# Nanobody variants against a DinB-like protein

The target is a DinB-like domain-containing protein from unclassified Chloroflexota.

Target sequence: MHTRDEAWGALDSGFKTFMDTMGQLTEEELTSRPVVGKWSVKDVVAHVWSLMEEAARTVKAWDGRRPWQEGVAFDDEWNERHVREKEALALIAVVDGLTGAHRQLMHLLDVAEDEALAVVAKDPKGEEMPLVDYFYAMAQYYNDHVNDLKAYQDHCLECD

Starting nanobody, numbered sequentially along the chain: QVQLVESGGGLVQAGGSLRLSCAASGSTVDINLMGWYRQAPGKQRDFLAVIIWEDFTFYADSVKGRFTISRDNAKNTAYLQMNSLKVEDTAVYYCAASLIDERGTLYWGQGTQVTVSS

Folding the sequences together gives this model.
């Protein structure tokens, strides 16, 4: 079981790295070029925004019985639907959405009691863990998408 | 319920500098994002720069290296330092802000005119 400080540090580091990596891209790279399948960086940000909002809902419902919304699968259909719901928003509105959702998740970690962080429940994928480890696991969504962005950035830097 | 007031616009010679300010007031308990856009006559409103919290900044490619955004959270005020101004920077400059509890929604100021003469 991770500590509160380990989960906090992982989320903070993952978020900061994601934001810094995105900030190195040009405006065209952020909005026009596909980086994951058909998704632009803007679409990736919308996706991560949606994941962090669902994470906050999962955390609020973490009671050892039913820690996640029934029917949330995080499959390709769920992911695509939530990206499409945000496609009309400007890039900066999508970035605002992610940063706000991240701040909410960090606040939930800050105010959670130590006893609550130790409660074991099933996450949305059905995996049992204490709540603090769920917070820690959410940092991996930042890290995974950082790797996708860096792979595309390296390719484009070599396209000249 | 946030009001944004831009100031610092005016006439400046090409190659010159100008500093814009945007003060937020009203129910501004938690502003997340503050930013700057501009609109030239007959054109769409273009993104320029944004600052999220104290240190995450993003710039449009056209202004990188010339414009710098900064923010004073105690005063709920954002600043845009504009250097090496060009005639094509002539536009009405708009401040934007978001609130943490209204994700994806931007509030806008009334704008301030910037005119760059050759």

All structures and outcomes here are computed predictions, with no experimental check.

## 1. What happens when the nanobody's Leu33 goes to Ser and Phe56 to Pro?

The predicted effect is strongly negative, so the starting design remains the reference, the best so far. Its Leu33 (CDR1) rests against target Ile92 and Asp96, and Phe56 (CDR2) against target Met19. The variant cannot be placed reliably, perhaps because both hydrophobic contacts shrink and proline constrains the loop.

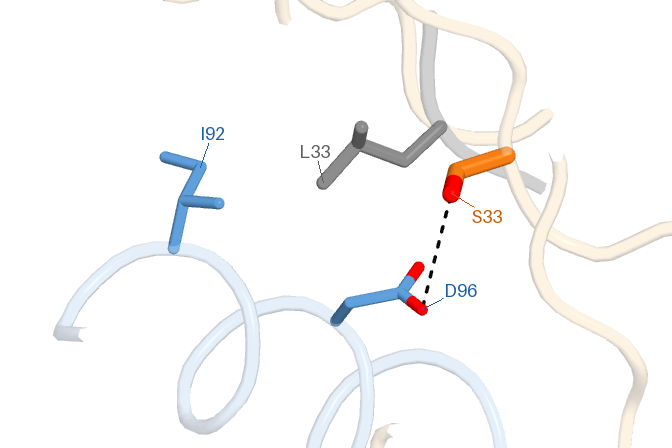
Leu33 to Ser near target Ile92 and Asp96, with the old side chain gray, the new one orange and target residues blue. Throughout, dashed lines are the polar contacts of just the one model drawn; the discussion ignores those that don't recur across predictions.

## 2. What does Leu106 to Phe do?

This variant is superior by the score and becomes the reference. Leu106, in CDR3, has no lasting contact, whereas phenylalanine lies against target Ile92, Ala93 and Asp96. The larger ring probably reaches helix surface that leucine leaves uncovered.

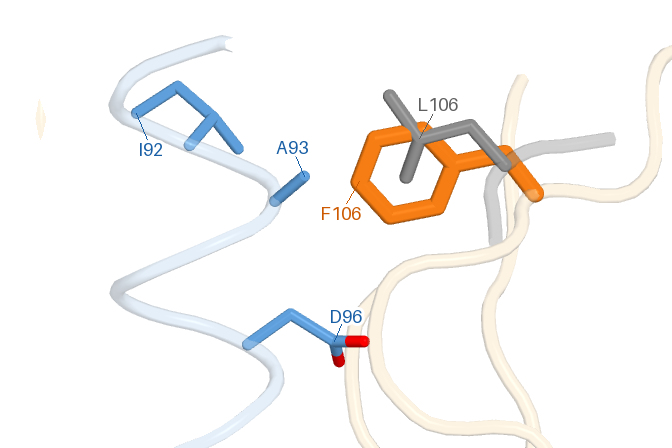
Leu106 to Phe beside target Ile92, Ala93 and Asp96.

## 3. How does Leu33 to Val fare?

It is far inferior by the score and is dropped. Leucine now touches only target Asp96, while valine also meets Ile92. Nearby, the nanobody's Tyr37 gains contact with target Ile92 as Phe47 loses it. These contacts do not explain so large a decline.

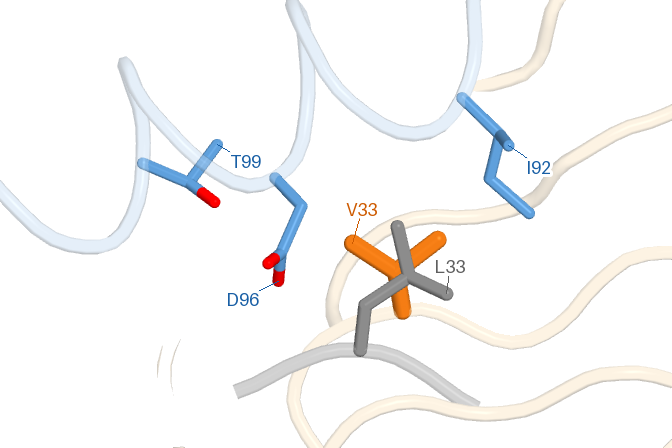
Leu33 to Val with target Ile92, Asp96 and Thr99.

## 4. What comes of Thr28 to Asn, Leu33 to Val, Trp53 to Tyr and Ile100 to Phe?

The predicted effect is positive, and all four changes enter the reference. In CDR3, Phe100 covers target Gly100, Arg103 and Gln104, where isoleucine reached only Arg103. Tyr53 (CDR2) keeps tryptophan's contacts with target Phe15 and Arg103, Val33 again adds Ile92, and position 28 stays clear of the target. The nanobody's Asp30 also gains a salt bridge to target Arg103.

A ring may suit the flat patch at the glycine, but no single change can be credited. Val33, costly alone, is tolerated in this company.

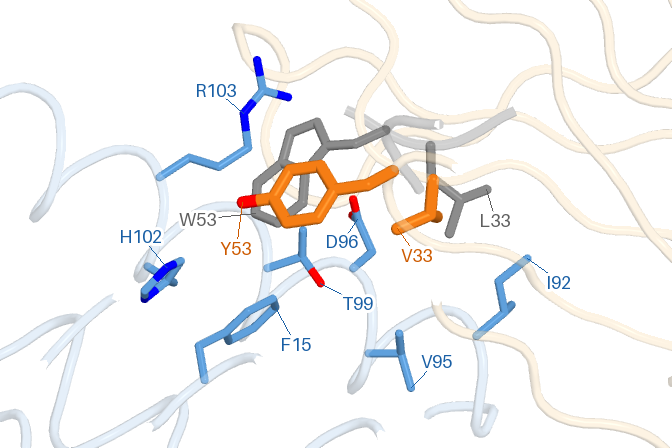
Trp53 to Tyr and Leu33 to Val, with target residues including Phe15, Ile92, Asp96 and Arg103.

## 5. What about Asp30 to Glu, Asn32 to Gly, Phe56 to Tyr and Phe106 to Tyr?

The reference is far superior by the score and stays. In it, Asn32 (CDR1) hydrogen-bonds to target Asp96 and Arg103, Asp30 pairs with that arginine, and both phenylalanines lie on target helices. The variant has no dependable modelled position. Losing Asn32's amide is one plausible cause among the four changes.

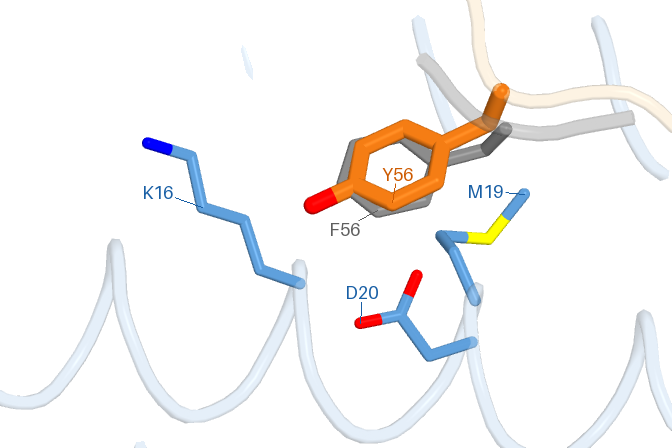
Phe56 to Tyr near target Lys16, Met19 and Asp20.

## 6. How do Ile52 to Thr and Glu54 to Asp perform?

Their predicted effect is positive, and both CDR2 changes carry forward. Isoleucine touches target Phe15, Val95 and Thr99, while threonine keeps only Thr99. Asp54 grazes target Phe15, where glutamate had no steady partner. The nanobody's Tyr53 shifts from target Phe15 to Thr99, and its Phe47 and Tyr59 engage target Glu27, the latter through a hydrogen bond between backbones. Shorter side chains may let the nanobody settle differently.

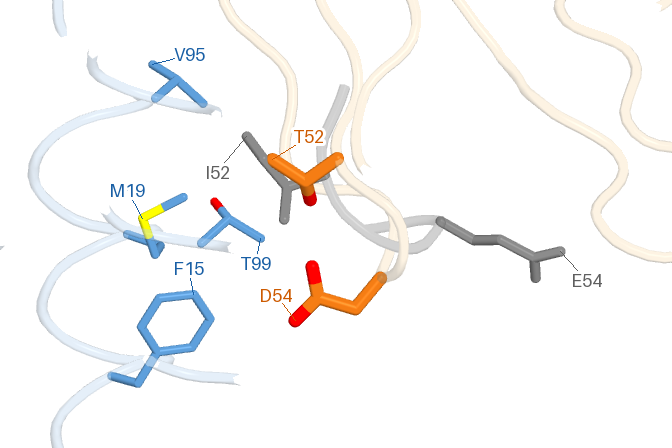
Ile52 to Thr and Glu54 to Asp with target Phe15, Met19, Val95 and Thr99.

## 7. What follows from Asp30 to Glu, Ile31 to Glu, Tyr53 to Trp and Phe106 to Trp?

The predicted effect is strongly negative, and none is kept. In the reference, Asp30, Tyr53 and, faintly, Ile31 surround target Arg103, while Phe106 covers target Ile92. No trustworthy arrangement emerges for the variant. Bulkier rings or an extra charge could disturb the fit, but the causes cannot be separated.

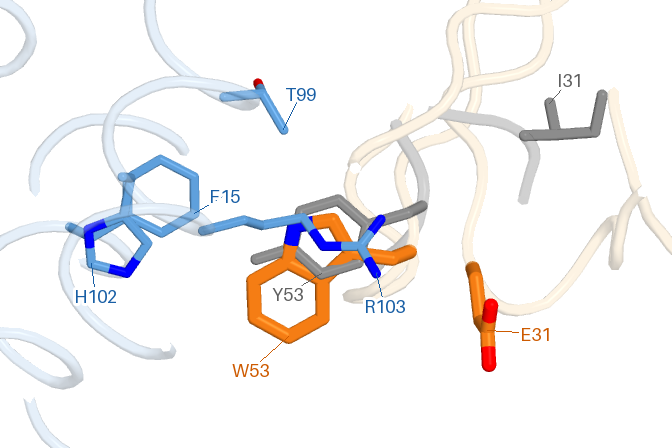
Tyr53 to Trp and Ile31 to Glu near target Phe15, Thr99, His102 and Arg103.

## 8. What do Asn32 to Pro and Tyr59 to Arg bring?

The variant is far inferior by the score and is set aside. Proline only brushes target Asp96 and Arg103, lacking the amide that bonded to both. Arg59 (CDR2) loses the backbone bond to target Glu27 and just skims Leu25 and Leu30. The salt bridge from the nanobody's Asp30 also goes, suggesting a disrupted polar network.

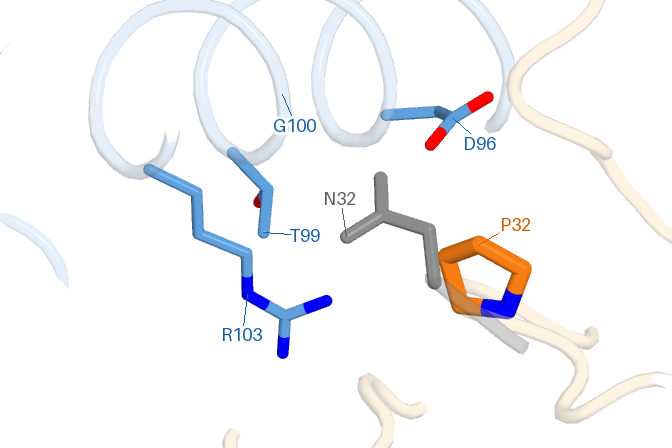
Asn32 to Pro beside target Asp96, Thr99, Gly100 and Arg103.

## 9. Where do Tyr53 to Arg and Phe56 to Gly lead?

Their predicted effect is negative, so the reference stands. Tyr53 lies against target Thr99 and Arg103, whereas Arg53 puts a positive charge beside that arginine. Glycine gives up Phe56's contacts with target Lys16, Met19 and Asp20. The nanobody's own Arg103 also loses its salt bridge to target Glu53. Both repulsion and lost packing may contribute.

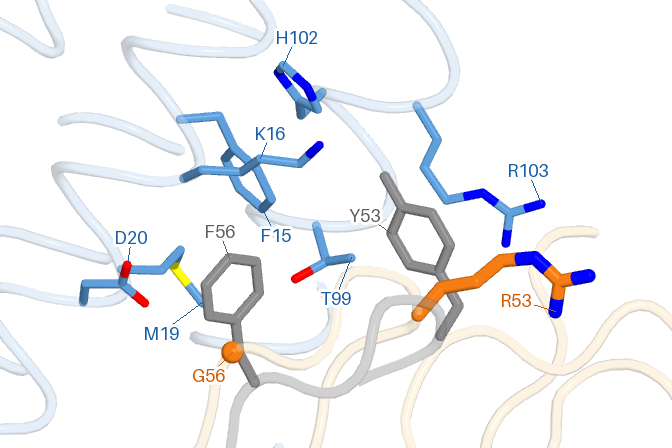
Tyr53 to Arg and Phe56 to Gly, with target residues including Lys16, Met19, Asp20 and Arg103.

## 10. What is the result of Phe100 to Gln and Phe106 to Val?

This pair is inferior by the score and is not retained. Gln100 hydrogen-bonds to target Arg103 but loses the ring's contacts with Gly100 and Gln104. Val106 still touches target Ile92 and Ala93 but misses Asp96. The new bond apparently cannot offset the reduced coverage.

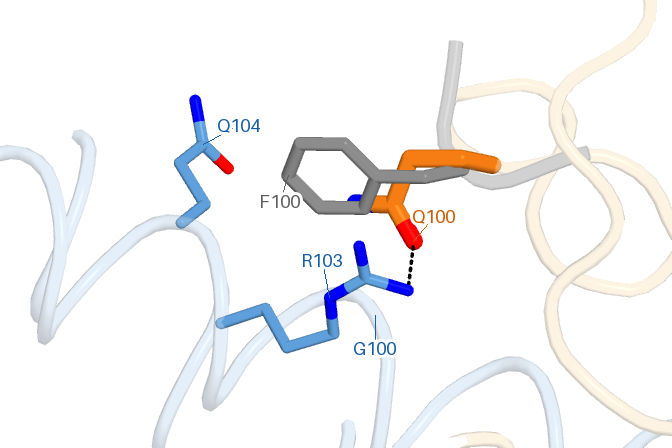
Phe100 to Gln with target Gly100, Arg103 and Gln104.

## 11. What happens with Asp30 to Gly and Tyr59 to Thr?

A large negative effect is predicted, and the reference is unchanged. Glycine removes the salt bridge to target Arg103, and Thr59 loses the backbone bond to target Glu27. Threonine has the same backbone atoms, so that loss probably reflects a local shift. Either loss could matter.

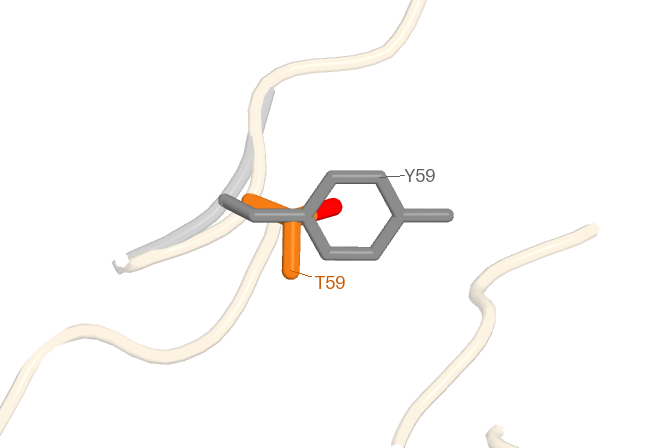
Tyr59 to Thr, with no target residue close enough to draw.

## 12. What does Phe58 to Ile do?

The predicted effect is neutral, and Phe58 stays. This CDR2 ring touches target Met19, Met22, Gly23 and Val95. Isoleucine keeps Met22 and trades the others for Leu30 and Leu91. This greasy patch seems to accept either hydrophobic shape.

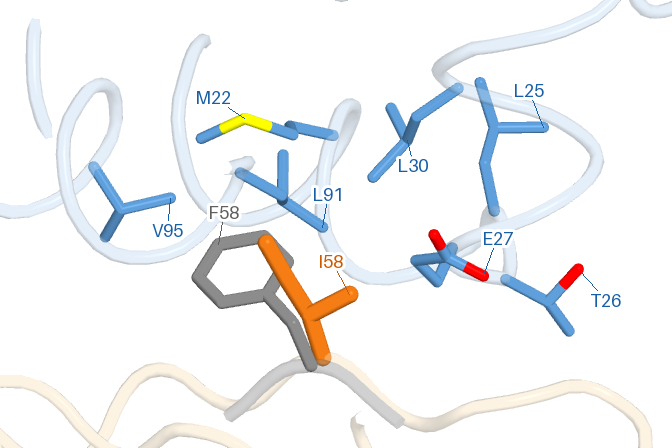
Phe58 to Ile among target residues including Met22, Leu30, Leu91 and Val95.

## 13. How does Gly104 to Thr compare?

It is about level by the score and is not adopted. This CDR3 glycine hardly meets target Asp96, while threonine forms a backbone hydrogen bond to it and touches target Trp49. There appears to be room here, but the added contacts bring no clear predicted gain.

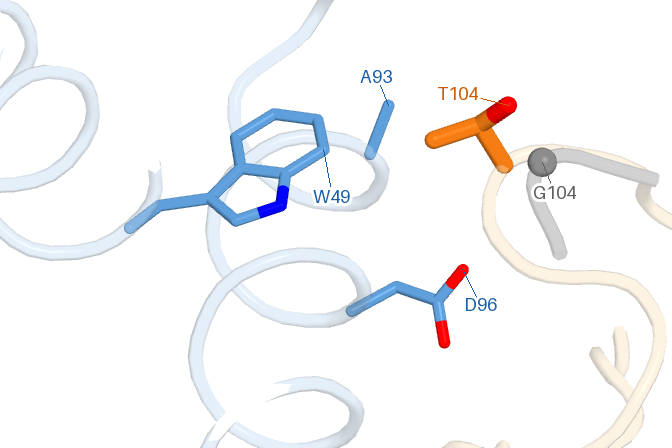
Gly104 to Thr near target Trp49, Ala93 and Asp96.

## 14. What comes of Phe56 to Ile?

The predicted effect is negative, so phenylalanine remains. Isoleucine keeps target Met19 and adds Phe15 but loses Lys16 and Asp20. The nanobody's Phe47 and Tyr59 also let go of target Glu27. Hydrophobicity alone seems insufficient, perhaps because a flat ring spans this helix better.

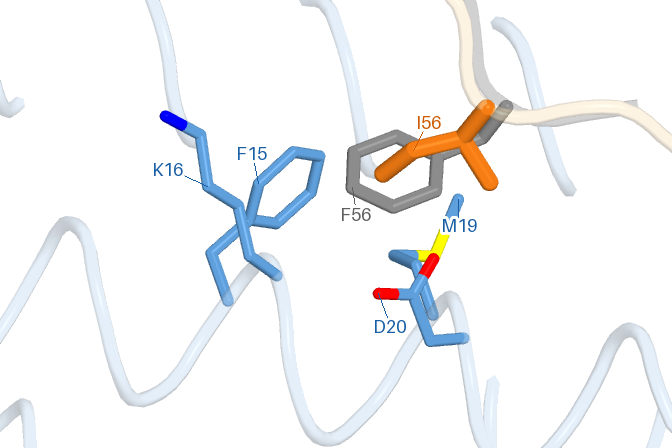
Phe56 to Ile with target Phe15, Lys16, Met19 and Asp20.

## 15. How do Phe56 to Arg and Phe106 to Ser fare?

They are far inferior by the score, and both are discarded. Arg56 retains target Lys16 and Met19 and turns the Asp20 contact into a salt bridge. Ser106 scarcely reaches target Ile92 and Ala93, which the ring covered. An exposed charge pair may be poor compensation for that lost hydrophobic packing.

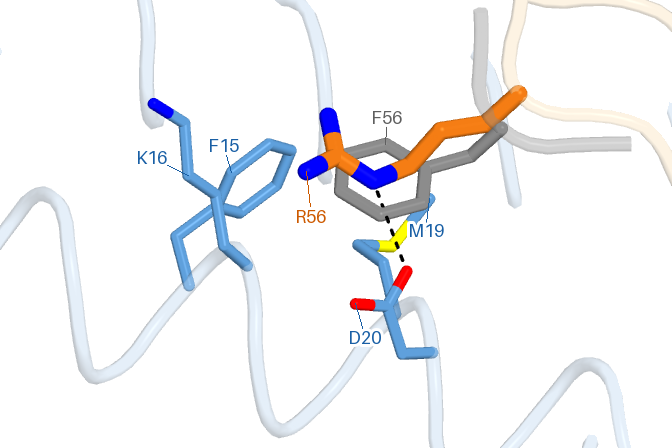
Phe56 to Arg beside target Phe15, Lys16, Met19 and Asp20.

## 16. What about Asn32 to Ser and Thr57 to Asn?

The predicted effect is strongly negative, leaving the reference in place. Serine still hydrogen-bonds to target Asp96 but loses asparagine's bonds to that residue's backbone and to target Arg103. Position 57 (CDR2) only grazes target Gly23 either way, making the shorter Ser32 the likelier cause.

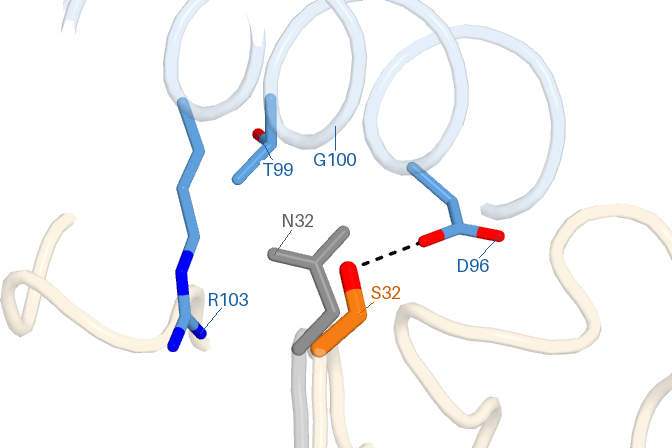
Asn32 to Ser with target Asp96, Thr99, Gly100 and Arg103.

## 17. What do Tyr53 to Asn and Phe100 to Gln do?

The score is essentially unchanged, and the reference is kept. Asn53 holds target Arg103 but loses Thr99. Gln100 loses target Gln104, yet still touches Gly100 and Arg103 and hydrogen-bonds to the glycine's backbone. Since Gln100 is tolerated here, Val106 may explain more of variant 10's decline.

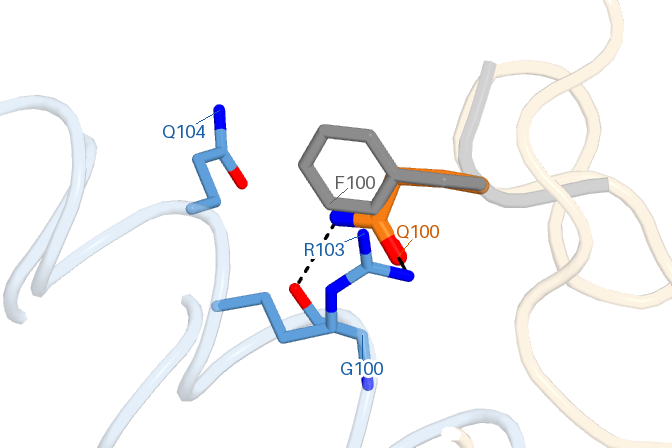
Phe100 to Gln near target Gly100, Arg103 and Gln104.

## Which design comes out best?

Variant 6 is the overall best, far superior to the start by the score and with a confidently modelled interface. It carries Thr28 to Asn, Leu33 to Val, Ile52 to Thr, Trp53 to Tyr, Glu54 to Asp, Ile100 to Phe and Leu106 to Phe.

Final sequence: QVQLVESGGGLVQAGGSLRLSCAASGSNVDINVMGWYRQAPGKQRDFLAVITYDDFTFYADSVKGRFTISRDNAKNTAYLQMNSLKVEDTAVYYCAASLFDERGTFYWGQGTQVTVSS

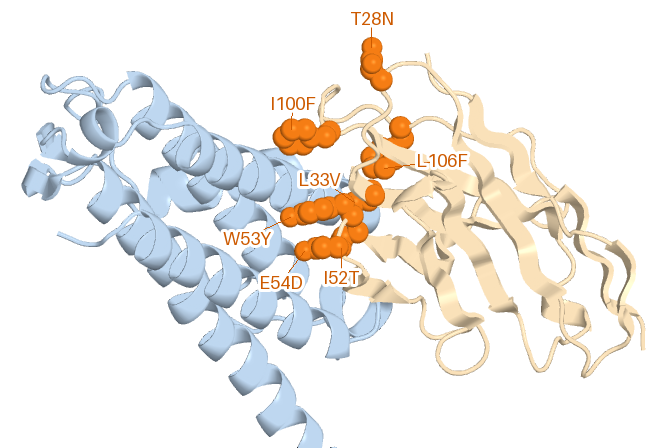
The final complex, with the target pale blue, the nanobody pale orange and side chains that differ from the start as orange spheres.

## What does this target want from a binder?

The predictions favor hydrophobic cover on two target helices. The best support is for the nanobody's Phe106 over target Ile92 and Ala93, and its Phe56 across target Lys16, Met19 and Asp20. Position 58 takes phenylalanine or isoleucine, while positions 53 and 100 accept either rings or, as a pair, amides.

They also favor keeping the nanobody's polar anchors: Asn32 bridging target Asp96 and Arg103, Asp30 pairing with that arginine, and Tyr59 meeting the backbone of target Glu27. Every variant altering these scores far lower, although always with other changes present.

The predictions argue against shrinking positions 56 and 106, placing a positive charge at 53 beside target Arg103, or introducing Val33 on its own.